The target is a PBP domain-containing protein. The site of interest lies toward its C-terminal end, where helices and their connecting loops present a mix of hydrophobic and polar groups.

Target sequence: MFTSIIKRNRNYIALLATMIILSSCTSNNKTGQVQDTPTSGTIKISVDETYRPLIESEIKVFESLYPKAHIIAEYKPEVDCFRDLMADSARLILVTRDFNQQELDYLKKVKISPQSMLLAWDGVALITNHSNPDSILTLDQVRNIMDGTDAEKKWQIIFDNSNSSTVRYIQDSINKGKALPKNVMAAKTNPEVVDYVAKSKDALGVIGVSWISDTNDAQAIEFTNKVNVVKVRADNGSEFVKPFQAYIALGSYPLKRGLFFCLKEPYSGLGSGFATFLGGQEGQMVIGKFKLFPARLNIVFREANIK

The starting design is a helical minibinder of 64 residues: DDEYEKILNDFMIKMLEHALKKDIDGFNKVLDEFEQYIEDNPDISESMLEMFDLMLEIIKQLFQ

All structures and binding outcomes here are computed predictions, untested by experiment. Each variant is made from the current lead, meaning the best design so far, and is judged against it. Replacements are always in the binder.

Q61N shortens Gln61, which sits in the binder's third helix and hydrogen-bonds to the backbone of target Gln245 and Ala246 and to the Gln245 side chain. Does predicted binding go up, go down or stay flat?

Down, and by a lot. No reliable bound arrangement emerges. Asparagine keeps the amide but is one methylene shorter, so it probably cannot reach the same partners.

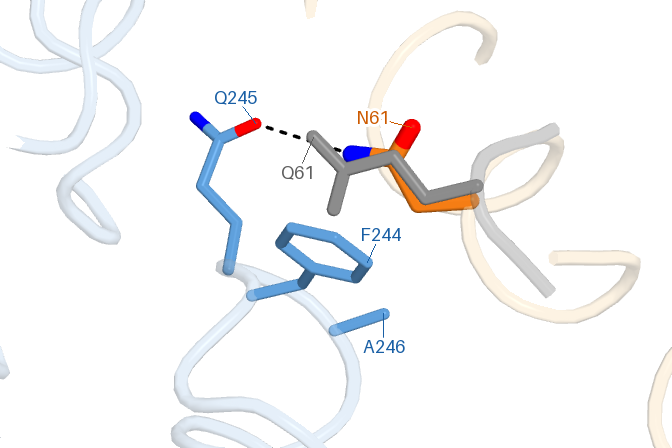
Q61N is shown beside target Phe244, Gln245 and Ala246, with the old side chain gray, the new one orange and the target's residues blue. Dashes in these pictures mark polar contacts in a single prediction; the text goes by what most predictions agree on, which may be fewer bonds.

L20K+M55A replaces Leu20 in the first helix, which only grazes target Leu250, and Met55 in the third, which rests against target Leu297. Is predicted binding diminished in this variant?

No, it is enhanced, and the variant becomes the current lead. Binder Lys20 lies against target Leu250 and hydrogen-bonds to Asn305 and the backbone of Ala304. Binder Ala55 still touches target Leu297, while a backbone hydrogen bond from binder Pro42 to target Arg8 disappears. Lysine offers a nonpolar stem with a polar tip, and alanine is compact and favors helices, so either replacement or both could account for the gain.

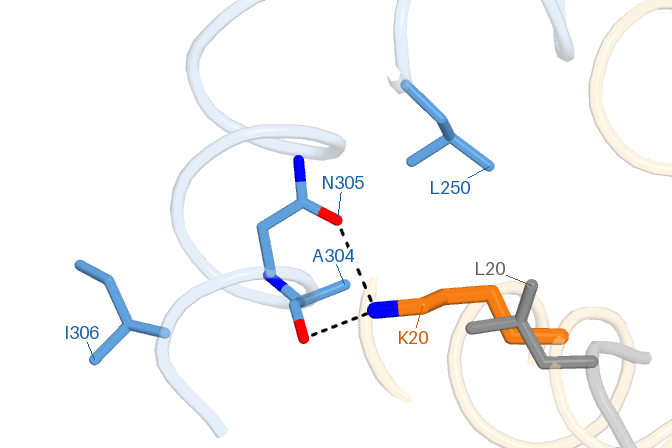
L20K is shown with target Leu250, Ala304, Asn305 and Ile306.

Q61F puts an aromatic ring in place of Gln61, which in the current lead touches target Phe244 as well as hydrogen-bonding to Gln245 and Ala246. If built, would this variant be expected to beat the current lead at binding?

Probably not; it is predicted to fall far short. The binder cannot be placed on the target with confidence. A phenyl ring forms none of the amide's hydrogen bonds, and added hydrophobic bulk is apparently no substitute.

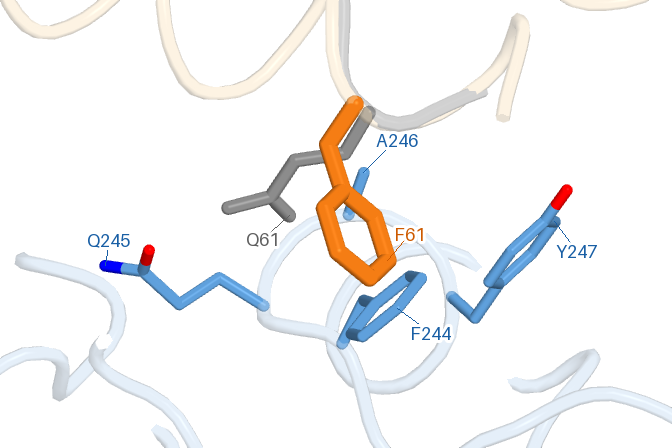
Q61F is laid onto the earlier design's pose, near target Phe244, Gln245, Ala246 and Tyr247.

M48E+L54M alters two residues of the third helix: Met48, which just brushes target Gln281, and Leu54, which sits against target Met285, Gly288 and Leu297. Is the target predicted to be bound less tightly afterward?

No, about as tightly, and the current lead stays. The binder shifts, with its Glu48 still at the fringe of target Gln281 and its Met54 touching target Met285 and Gly288 but not Leu297. Position 48 probably contributes little, and flexible, hydrophobic methionine seems a fair stand-in for leucine.

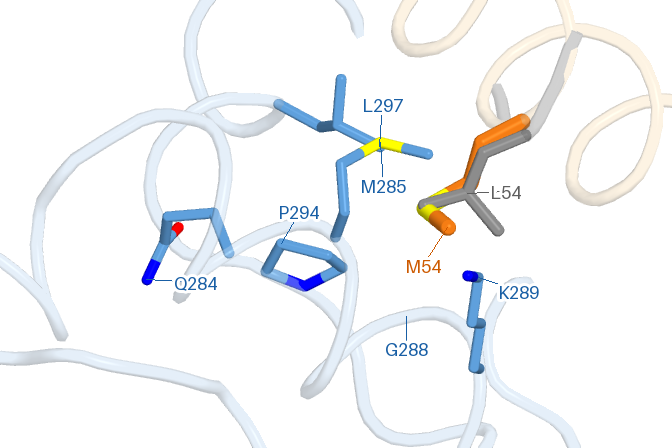
L54M is shown among target residues including Met285, Gly288 and Leu297.

A55I+L62P also falls in the third helix. Ala55 touches target Leu297, while binder Leu62 nestles against target Ala246, Tyr247 and Leu250 and hydrogen-bonds through its backbone to Tyr247. Would you call this variant a gain or a loss for predicted binding?

Seemingly a heavy loss, with no dependable model of the complex. Proline lacks a backbone NH and may distort the helix while giving up leucine's packing. Isoleucine could also crowd position 55, and this variant cannot separate the two effects.

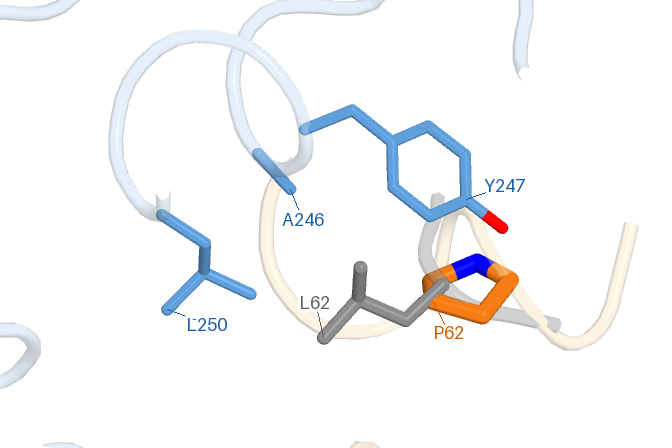
L62P is laid onto the earlier design's pose, beside target Ala246, Tyr247 and Leu250.

K20D+Q61A removes Lys20, which contacts target Leu250, Ala304 and Asn305, together with Gln61, the binder's link to target Phe244, Gln245 and Ala246. Up, down or flat: where does predicted binding go?

Sharply down. No convincing binding mode is found. Alanine cannot supply glutamine's side-chain hydrogen bonds, which fits the earlier losses at position 61, though a short, negatively charged aspartate at position 20 may share the blame.

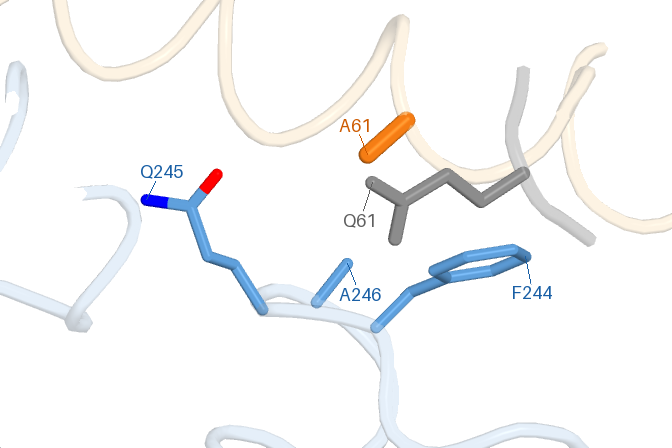
Q61A is shown with target Phe244, Gln245 and Ala246.

M51W enlarges Met51, a third-helix residue lying against target Gln281, Met285 and Leu297. Does this replacement diminish modelled binding?

No, it enhances it, and Trp51 joins Lys20 and Ala55 in the current lead. The binder settles differently, and the tryptophan keeps methionine's partners while adding target Gln284, Pro294 and Arg296. The broad indole ring likely covers a patch that methionine only partly fills, including the nonpolar portions of polar side chains.

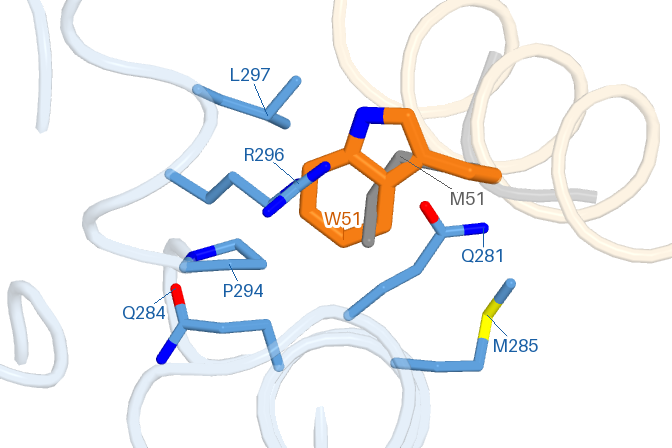
M51W is shown with target Gln281, Gln284, Met285, Pro294, Arg296 and Leu297.

W51F puts a smaller aromatic in place of Trp51, which spans that patch from target Gln281 to Leu297. Assuming this variant were built, should we expect it to outbind the current lead?

Probably not; it is predicted to fall short. Binder Phe51 retains target Gln281, Met285, Arg296 and Leu297 but misses Gln284 and Pro294. The backbone hydrogen bond from binder Leu62 to target Tyr247 also goes. The ring's reach seems to matter beyond its being aromatic.

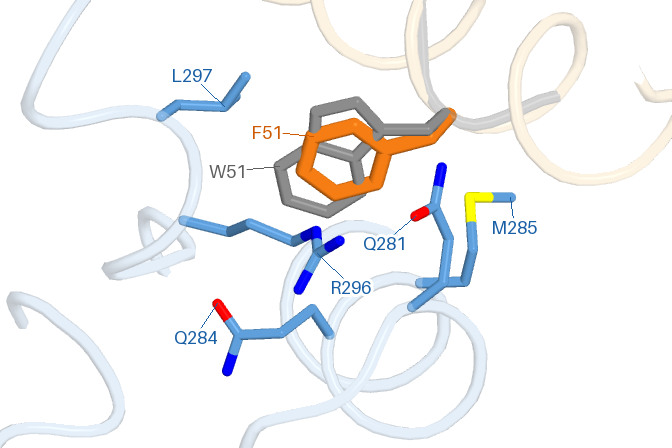
W51F is shown with target Gln281, Gln284, Met285, Arg296 and Leu297, the old binder laid onto the new pose.

A55V adds two methyl groups to Ala55, where the third helix meets target Leu297. Will the target be bound less tightly in the prediction?

Yes, less tightly. Binder Val55 still meets target Leu297. Elsewhere, binder Met12 loses touch with target Val300, and binder Lys20 regains a hydrogen bond to the backbone of target Ala304 that the current lead lacks. These contacts do not clearly explain the loss, but branched valine may fit the space or the helix less well than alanine.

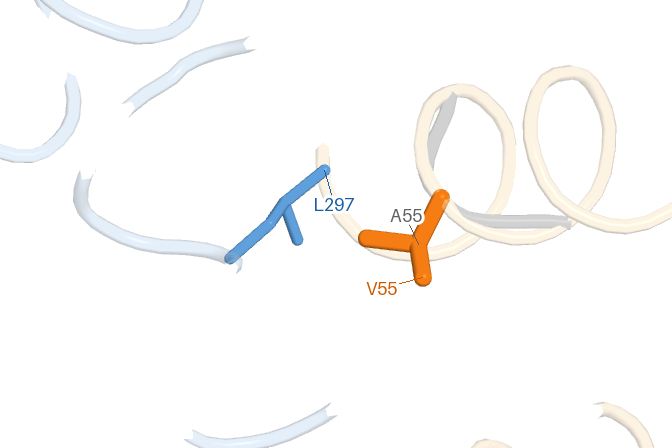
A55V is shown beside target Leu297, the old binder laid onto the new pose.

I59Y replaces Ile59, which leans on target Phe301 from the third helix. In your view, is this a gain or a loss for computed binding?

Seemingly a large loss. Binder Tyr59 keeps target Phe301 and adds a hydrogen bond to the backbone of Val300, but the binder moves. Contacts form with target Asn298, Ile299 and Gln245, while binder Trp51 leaves target Gln284 and Met285, and binder Glu5 loses its salt bridge to target Arg296. Making room for tyrosine probably costs more than the new contacts return.

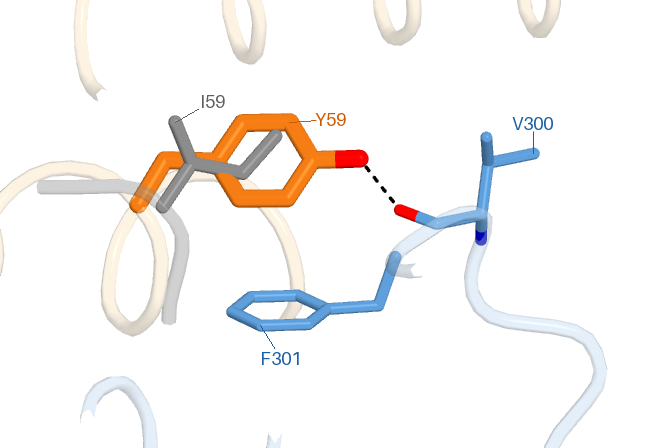
I59Y is shown with target Val300 and Phe301, the old binder laid onto the new pose.

L54F+Q64N changes Leu54, now against target Met285 and Gly288, and the binder's terminal Gln64, which touches target Phe244 and makes a backbone hydrogen bond to Tyr247. Is predicted binding up, down or flat?

Down. Binder Phe54 keeps target Gly288 but trades Met285 for Pro294, and binder Glu50 picks up the Met285 contact. Binder Asn64 stays on target Phe244 without the bond to Tyr247, and binder Ser47 loses its backbone hydrogen bond to target Gln281. The missing bonds may explain the decline, though neither replacement can be singled out.

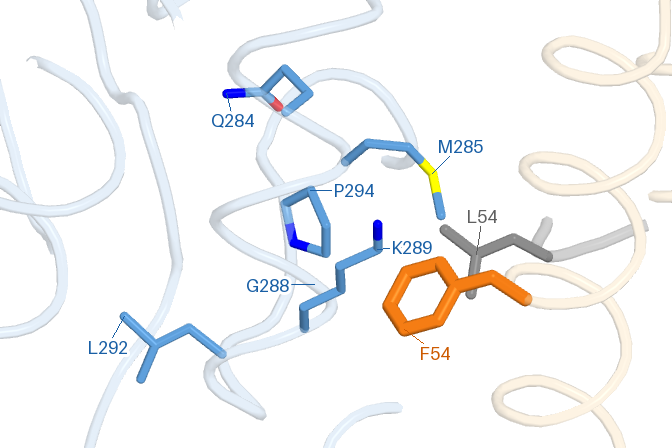
L54F is shown among target residues including Met285, Gly288 and Pro294.

K22F replaces Lys22, a binder loop residue that forms a salt bridge with target Glu239 and a hydrogen bond with Tyr247. Is binding expected to be diminished?

Yes, diminished. Binder Phe22 finds no lasting contact with the target, and binder Gln64 loses its backbone hydrogen bond to target Tyr247. This polar edge of the site appears to suit a positive hydrogen-bond donor, which a phenyl ring cannot imitate.

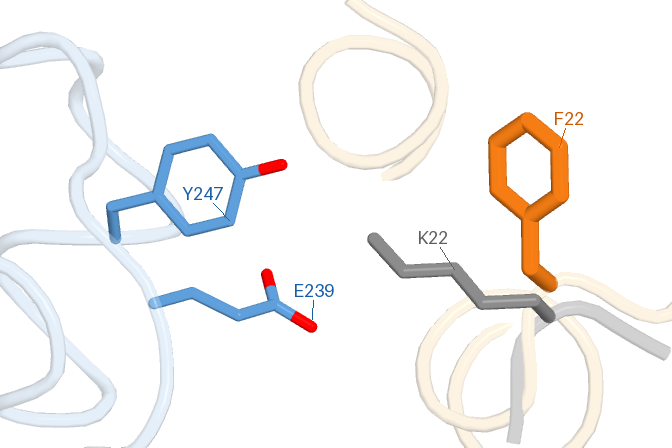
K22F is shown with target Glu239 and Tyr247.

Q61A, now on its own, trims the glutamine that touches target Phe244 and hydrogen-bonds to Gln245 and Ala246. Would this variant be predicted to bind better than the current lead?

No, it would likely fall far short. Binder Ala61 makes no persistent contact, and the binder shifts, separating its Glu5 from target Arg296 and its Leu16 from target Val300. Glutamine's hydrogen bonds seem to hold even distant parts of the interface in register.

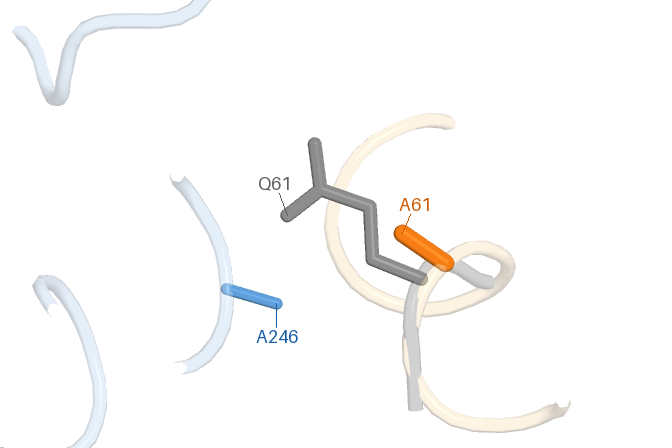
Q61A is shown beside target Ala246, the old binder laid onto the new pose.

S47D+L54A changes two third-helix residues: Ser47, whose backbone hydrogen-bonds to target Gln281, and Leu54, which covers target Met285 and Gly288. Will the modelled hold on the target be less tight?

Yes, much less tight. Binder Asp47 preserves the backbone bond, while Ala54 keeps target Met285 but no longer reaches Gly288. Binder Glu50 also comes against target Met285. Lost hydrophobic bulk at position 54 is a plausible cause, although the new charge at position 47 may contribute.

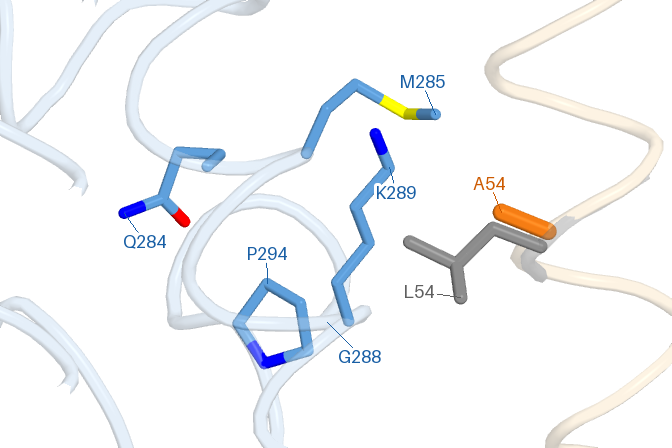
L54A is shown among target residues including Met285 and Gly288.

The best design overall carries L20K+M55A+M51W. Its interface is modelled with confidence, and it is predicted to bind far better than the starting design.

Its sequence: DDEYEKILNDFMIKMLEHAKKKDIDGFNKVLDEFEQYIEDNPDISESMLEWFDLALEIIKQLFQ

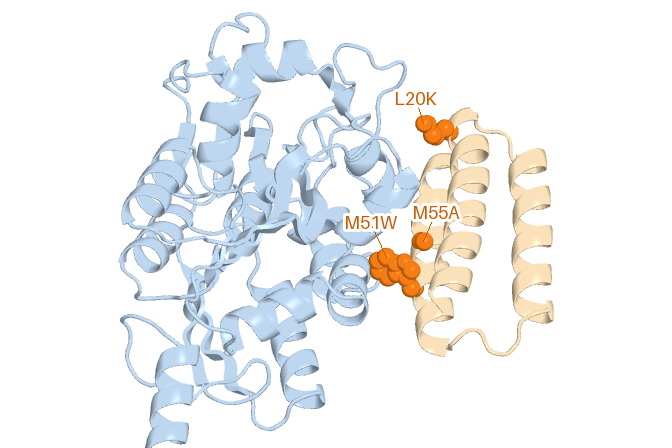
The whole final complex is shown with the target pale blue, the binder pale orange and the side chains that differ from the start as orange spheres.

Against this target, the predictions favor a binder whose third helix combines a precise polar anchor with a fitted hydrophobic face. The anchor is Gln61, hydrogen-bonded to target Gln245 and Ala246; asparagine, phenylalanine and alanine all do far worse there. On the hydrophobic face, position 51 prefers broad tryptophan to methionine or phenylalanine, position 55 prefers alanine to valine, and position 59 strongly prefers isoleucine to tyrosine. Evidence from paired replacements suggests a medium-sized leucine or methionine at 54 and keeping leucine at 62. Binder Ile58, never varied, completes this face against target Gln245, Ala246 and Phe293.

Around that core, the predictions favor binder Lys22 opposite target Glu239 and Tyr247. The best design also places its Lys20 against target Leu250, its Glu5 against target Arg296, and hydrophobic first-helix residues over target Val300 and Phe301. The changes to avoid are those that strip the polar groups from binder positions 61 or 22, crowd 55 or 59, or shrink Trp51, and probably those that greatly change the size of residue 54 or put proline in the third helix.